# Mutating a minibinder against a Flavobacteriaceae response regulator

The target was a response regulator from Flavobacteriaceae, possibly a single domain of the full protein. Its site combined helical surface with neighbouring loops, and the binder was a 66-residue helical miniprotein.

Target sequence: MTDKILVIDDDPIIRKLTQRLLKIAEFSDESQVFTNGFDALVYLKQEHHSDVRFVIFLDINMPKMNGWEFLEQLEKENFDYNMSIFLITSSVDQNDHFRAKVNTAVRDIITKPFTLKKLKSLKSII

Starting binder: NPDDGVVTPDEFQAVVNVVAARMMNEPVSPKAQARYEYLAKRFAKNPEALAELEKEMDKIEKKVLQ

In silico complex, binder last:
Amino acid sequence: MTDKILVIDDDPIIRKLTQRLLKIAEFSDESQVFTNGFDALVYLKQEHHSDVRFVIFLDINMPKMNGWEFLEQLEKENFDYNMSIFLITSSVDQNDHFRAKVNTAVRDIITKPFTLKKLKSLKSII
Amino acid sequence: NPDDGVVTPDEFQAVVNVVAARMMNEPVSPKAQARYEYLAKRFAKNPEALAELEKEMDKIEKKVLQ
């Protein structure tokens, strides 16, 4: 089982910081970053394999294709991939939390930026 | 003008302090976090500031992983 880690966020500081935190937390030494959901979808199609689990840190608030629209596209294309998706938000909006809980592809919703403590806790629920 | 991407040395350091705290698993006050969020928009328009910030992240990462 190979974990492929994706960080999907349009903020360049958050992308770089998240990659560093993943390395420091011993979550992954290698992660792929995307500024938008379209490029991430191309990557998923190219890298999908029966031995691969995708671990996706997905920003909700993105231009062009927000995190919810990305999730809708995954469902529409009927991807049957092994994926653990963590939604990342800038707020504690209860509507976003309820919406995340009803989506079976979403493992958890997290307020950004990550702390190392939070990130280490996520390793047990991939 | 925040839209022009200009970052002063004090503003750069304020962002570095928050990034460093996150990488070192240290708390960040709500005030420092709010200032970081305001300033981070300028970094998105300033490739030189982003490159310098990445150099600071390299230094912090080395320290943490030793």

The site included hydrophobic I13, L17 and I24, basic K16 and R20, and a stretch running from K112 to K117. All structures and binding effects here were computed and would need experiments to confirm them. Each variant was compared with the template, the best design up to that point.

## 1. R22Q/M23Y/Y36S

R22Q/M23Y/Y36S made predicted binding stronger. At the end of the binder's first helix, Q22 kept arginine's packing against target L17 and P113, hydrogen-bonded to the F114 backbone, and formed a main-chain bond with L116. Y23 traded methionine's contact with target R20 for L21 while retaining L17 and I24, a hydrophobic patch suited to an aromatic ring. In the second helix, S36 gave up tyrosine's contact with target I13.

Binder N25 also gained hydrogen bonds to the backbone of target L116 and K117. No single mutation could be credited, and all three entered the template.

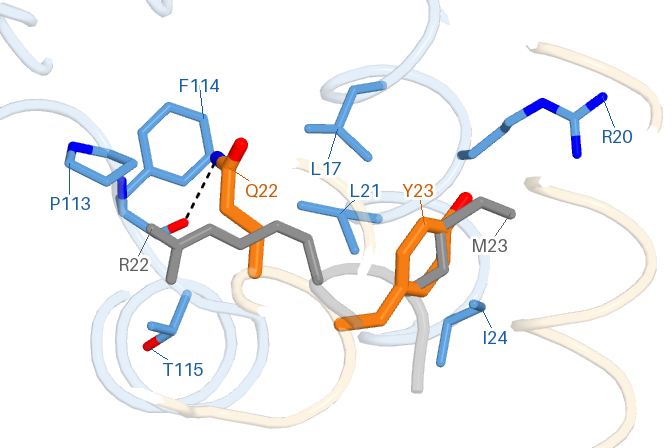
R22Q and M23Y beside target L17, L21, I24, P113 and F114, with old side chains gray, new ones orange and target residues blue. These views use one predicted model apiece and draw its polar contacts as dashes; the text counts only contacts that most of the models share.

## 2. E26Q

Predicted affinity was essentially unchanged by E26Q. Both side chains at this binder loop position only grazed target T115, so the charge probably mattered little. The template kept E26.

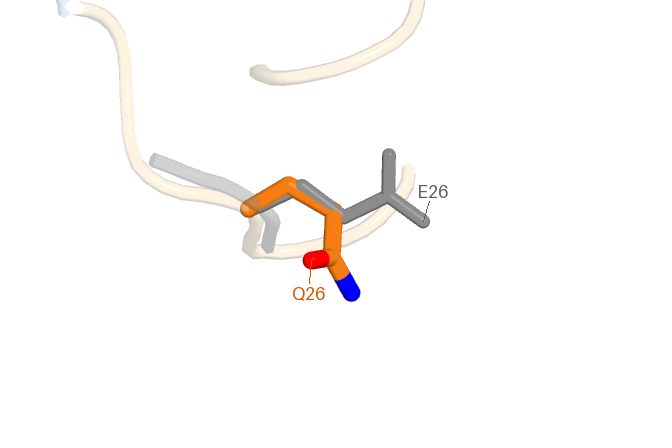
E26Q, with no target residue near enough to be drawn.

## 3. E54K

With E54K, predicted affinity fell sharply. E54, in the binder's third helix, had packed against target K16 and formed salt bridges with K16 and R20. The variant could not be placed reliably on the target, plausibly because lysine turned that attraction into repulsion.

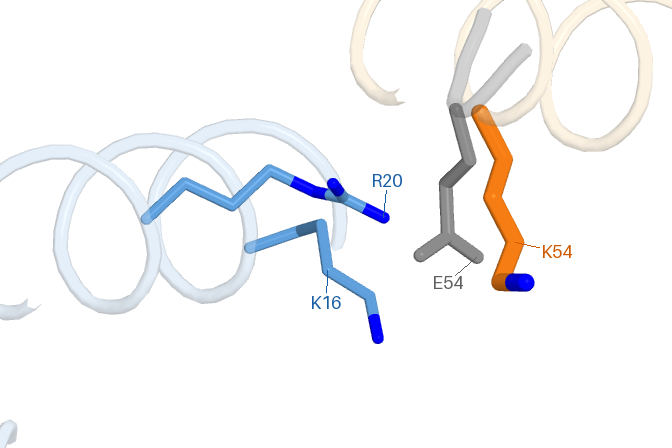
E54K near target K16 and R20.

## 4. E26Q/E37R/E54Q

E26Q/E37R/E54Q was far inferior by the score and yielded no trustworthy complex. E26Q alone had been neutral, which pointed toward the other mutations. E37R replaced the second-helix glutamate that hydrogen-bonded to target S90, while E54Q removed the charge pairing with target K16 and R20. Either could have been responsible.

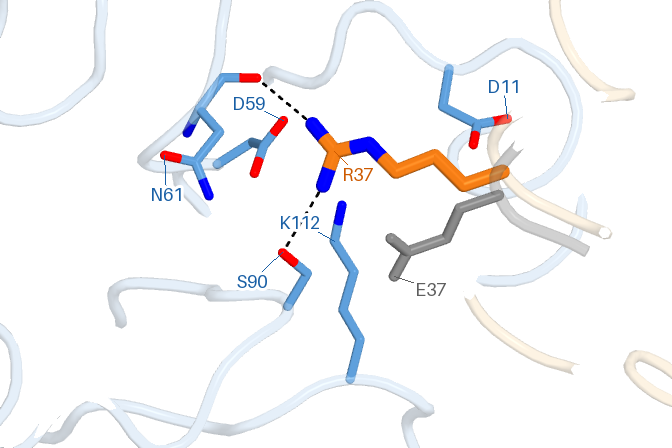
E37R among target residues including D11, S90 and K112.

## 5. Y23K/A40D

Predicted binding was much weaker for Y23K/A40D, and its position on the target was uncertain. Lysine brought a charge to where Y23 had lain against target L17, L21 and I24. A40, in the second helix, had sat just at the edge of target D11, P12 and I13, so aspartate there might have been repelled by D11. The two effects were not separated.

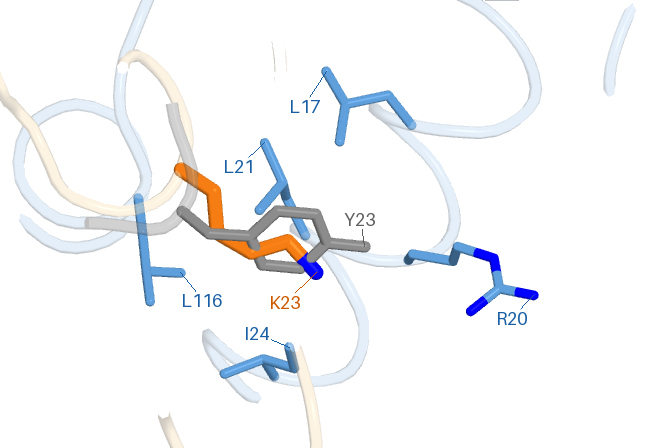
Y23K, laid onto the template's pose, near target L17, R20, L21, I24 and L116.

## 6. N25F

N25F caused a large fall in predicted affinity. From the loop after the binder's first helix, N25 had packed against target T115 and K117 and hydrogen-bonded to the backbone of L116 and K117. Phenylalanine touched target L21, F114, T115, L116 and L119 but could not make those bonds, and binder Q22 lost its bond to F114 too. Broader hydrophobic contact apparently did not repay the lost polar pairing.

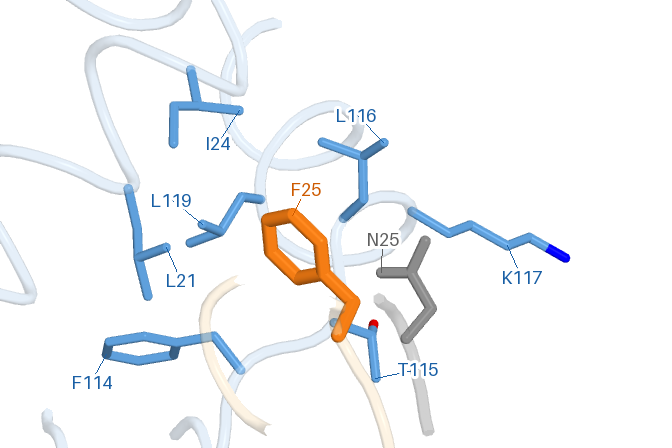
N25F beside target L21, F114, T115, L116, K117 and L119.

## 7. N25Y

N25Y was inferior by the score. Tyrosine packed only against target K117, and both asparagine's backbone bonds and the bond from binder Q22 to target F114 disappeared. Its hydroxyl, at the far end of a ring, was probably poorly placed to replace a short amide.

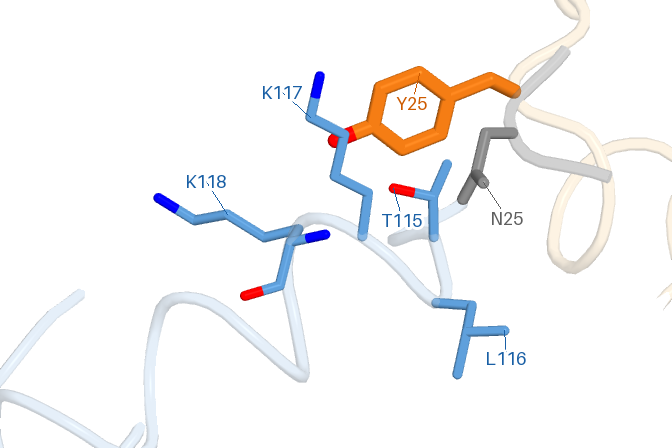
N25Y next to target T115, L116, K117 and K118.

## 8. N25H/D58Q

For N25H/D58Q, predicted binding was far weaker. No dependable binding mode emerged, so the new contacts were unknown. Histidine put another ring in place of the asparagine that bonded to the target backbone, and D58Q removed a third-helix carboxylate that had paired with target R20. Both were plausible costs.

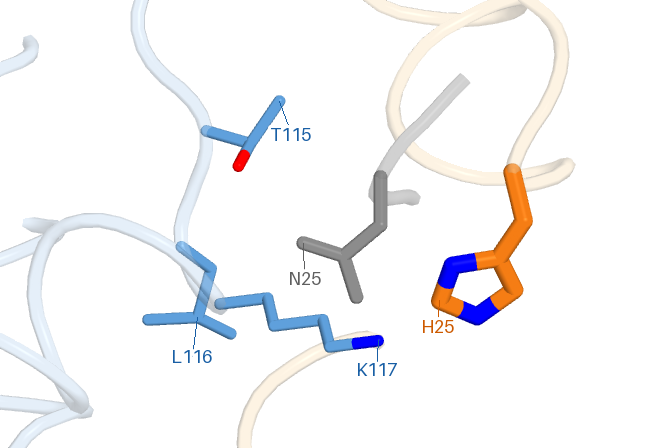
N25H, overlaid on the template's pose, near target T115, L116 and K117.

## 9. Q22N/A44S

Predicted affinity fell with Q22N/A44S. The shorter N22 packed against target L17, P113 and F114 and kept the main-chain bond to L116, but lost glutamine's hydrogen bond to F114. S44, in the second helix, touched target P12 as alanine had, although with a polar group facing that nonpolar ring. Binder Q33 also left target P113, while V15 gained I13. The decline could not be assigned to either mutation.

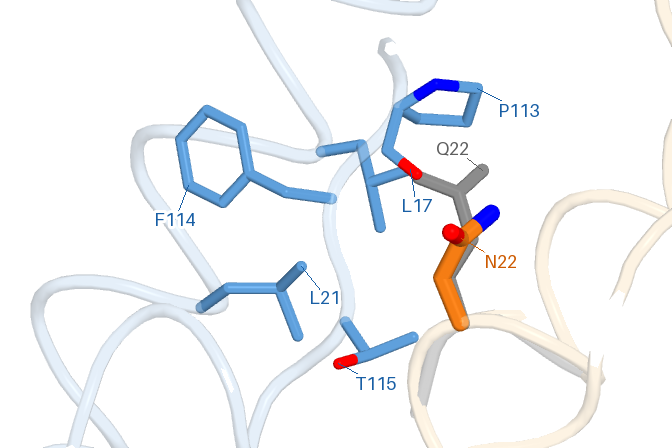
Q22N beside target L17, L21, P113, F114 and T115.

## 10. E37N

E37N weakened predicted binding. Glutamate had hydrogen-bonded to S90 in a target loop, whereas asparagine scarcely reached it. The shorter side chain was a likely cause, though the lost negative charge may also have mattered.

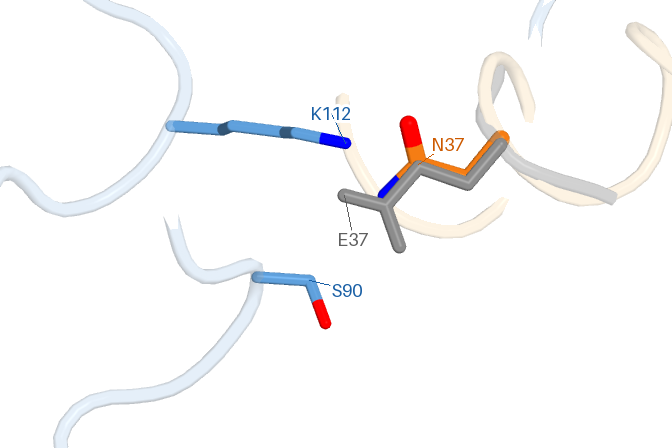
E37N near target S90 and K112.

## 11. Q22M/N25Y/L50I

By the score, Q22M/N25Y/L50I was greatly inferior. M22 packed against target L17, P113 and F114 and kept the main-chain bond to L116, without glutamine's bond to F114. Y25 touched target T115 and K117 but lacked asparagine's hydrogen bonds. In the third helix, I50 gave up leucine's packing on target P12 and only brushed I13. Binder E37 also lost target S90. N25Y had been unfavorable alone, but the other mutations' shares remained unclear.

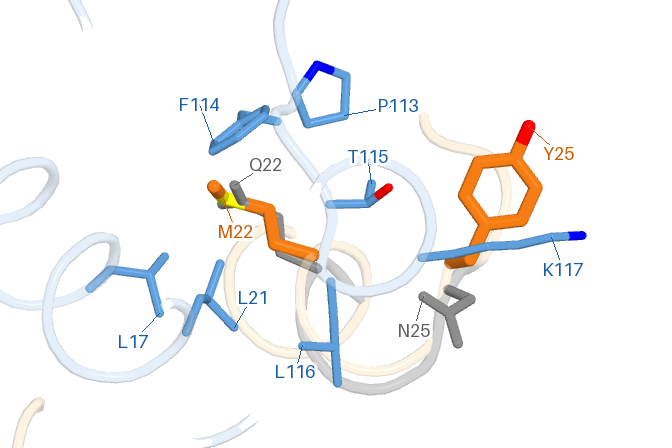
Q22M and N25Y along target L17, L21 and P113 through K117.

## 12. Q33W

Predicted affinity rose with Q33W. Tryptophan, in the binder's second helix, packed against target K112 and P113, just as glutamine had, so the contacts alone did not explain the gain. A broad indole ring may have covered the proline and the lysine's hydrocarbon stem more fully. W33 joined the template.

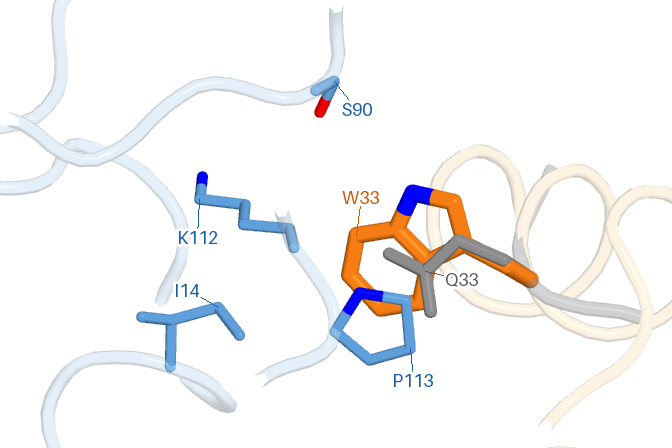
Q33W beside target I14, S90, K112 and P113.

## 13. E54M/M57F/E61L

E54M/M57F/E61L left predicted binding much weaker, with no credible placement on the target. All three positions lay in the binder's third helix. E54 had paired with target K16 and R20, M57 had packed against L17 and R20, and E61 had paired with R20 while touching I24. Hydrophobic replacements for both glutamates probably suited this basic surface poorly, and the rigid phenylalanine may have added strain.

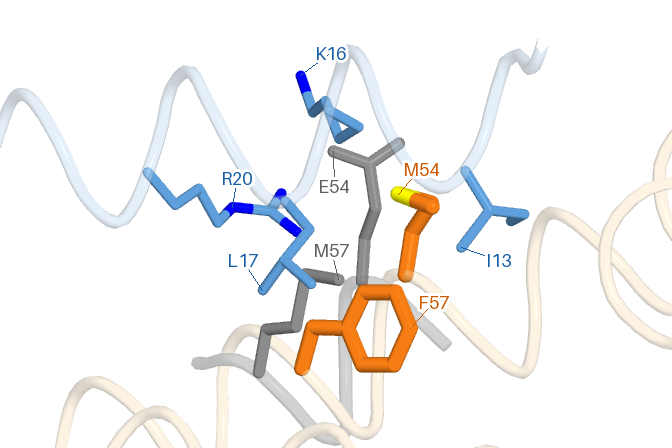
M57F and E54M near target I13, K16, L17 and R20.

## 14. Q22K/W33F/E54Q

Predicted affinity dropped steeply for Q22K/W33F/E54Q, whose complex could not be modelled with confidence. Lysine introduced a charge where Q22 had met target L17, P113 and F114. Phenylalanine offered a smaller ring than W33 had presented to target K112 and P113. E54Q again removed the acid facing target K16 and R20, a recurring suspect, though not isolated here.

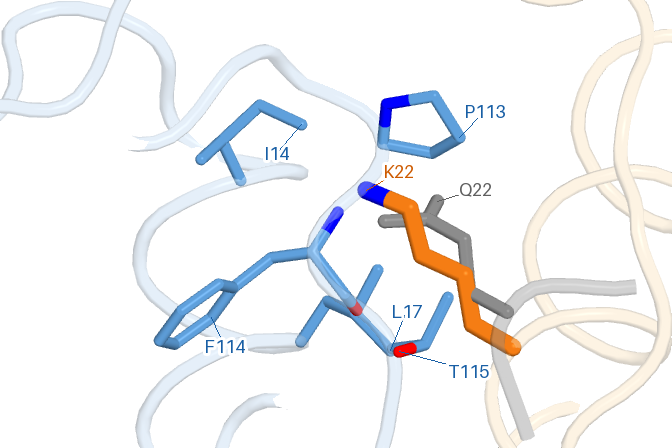
Q22K near target I14, L17, P113, F114 and T115.

## 15. F43T/L53F

F43T/L53F proved far inferior by the score. Positions 43 and 53, in the binder's second and third helices, packed against target I13 both before and after. Binder L50 gained contact with I13, while Q22 lost target L17. These modest shifts did not account for so large a fall, but shrinking one side chain and enlarging the other may have spoiled the fit around I13 or between the helices.

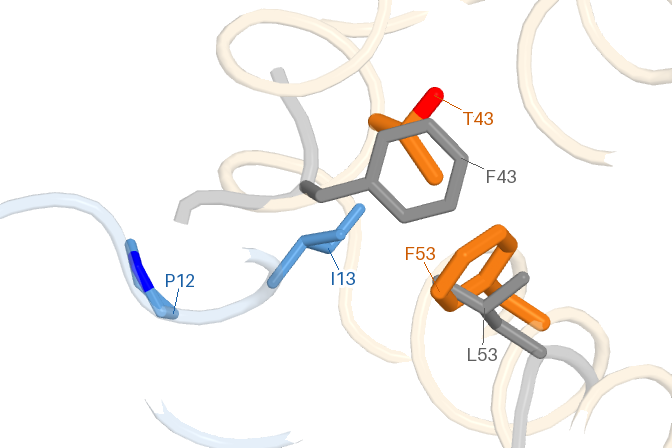
F43T and L53F beside target P12 and I13.

## 16. E54D

Predicted binding stayed about the same with E54D. Aspartate preserved the packing on target K16 and the salt bridges to K16 and R20, and added a backbone hydrogen bond to R20. Binder L50 and M57 also gained contact with K16. Set against E54K, this suggested that charge mattered more than length here. The template retained E54.

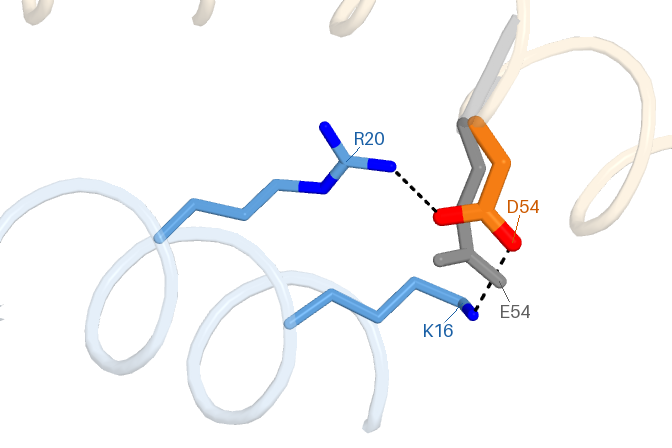
E54D next to target K16 and R20.

## 17. Q22M/S36Y

Q22M/S36Y was superior by the score. M22 gave up the hydrogen bond to target F114 but added I14 to its packing against L17, P113 and F114, and kept the main-chain bond to L116. Serine at 36 had made no lasting target contact, whereas the restored tyrosine packed against I13 and I14 and hydrogen-bonded to D11.

Better coverage of this hydrophobic patch plausibly outweighed the losses, which included the salt bridge from binder E54 to target K16. Neither mutation was tested alone, and both entered the template.

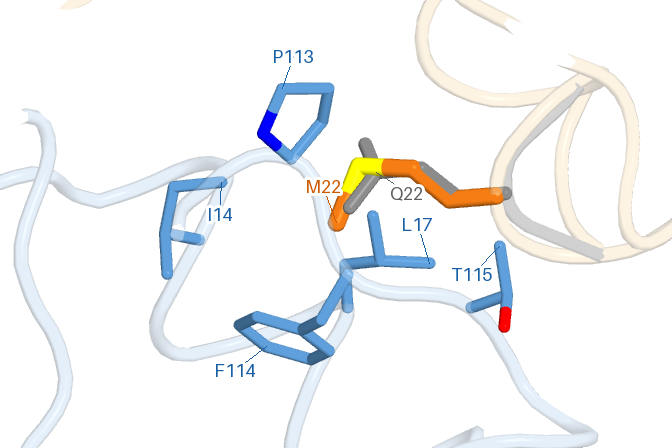
Q22M beside target I14, L17, P113, F114 and T115.

## 18. D4E/N25D

D4E/N25D left predicted affinity about level. Binder position 4, in the N-terminal loop, stayed clear of the target with either acid. D25 reproduced asparagine's packing on target T115 and K117 and its bonds to the L116 and K117 backbone, suggesting that a short hydrogen-bond acceptor was what this position needed. Neither mutation was retained.

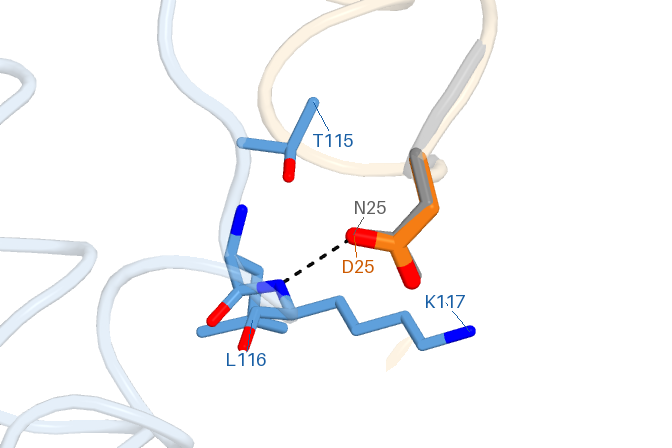
N25D beside target T115, L116 and K117.

## What the predictions favored

The best design was variant 17, which differed from the start by R22M/M23Y/Q33W. Its predicted binding was far stronger than the starting binder's, and its interface was modelled with confidence.

Final binder: NPDDGVVTPDEFQAVVNVVAAMYMNEPVSPKAWARYEYLAKRFAKNPEALAELEKEMDKIEKKVLQ

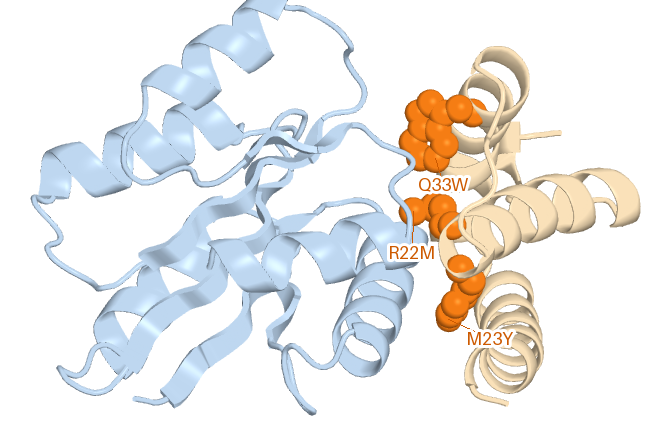
The final complex, with the target pale blue, the binder pale orange and side chains that differ from the start as orange spheres.

The predictions favored hydrophobic coverage of target I13, I14, L17, L21, I24 and P113. Binder M22, Y23, W33 and Y36 supplied much of it, with Y36 also bonding to target D11, although only W33 was shown to help by itself. Binder F43 and L53 completed the packing around target I13.

They also favored particular polar partners: asparagine or aspartate at binder 25 for the backbone of target L116 and K117, glutamate at 37 for target S90, and either acid at 54 for target K16 and R20. Binder D58 and E61 paired with R20 too, but were only changed in combinations.

The clearest things to avoid were aromatic rings at binder 25, lysine at 54 and asparagine at 37. Variants that neutralized the third helix's acids, put lysine at 22 or 23, or reshaped 43 and 53 together also scored poorly, though their individual mutations were not isolated.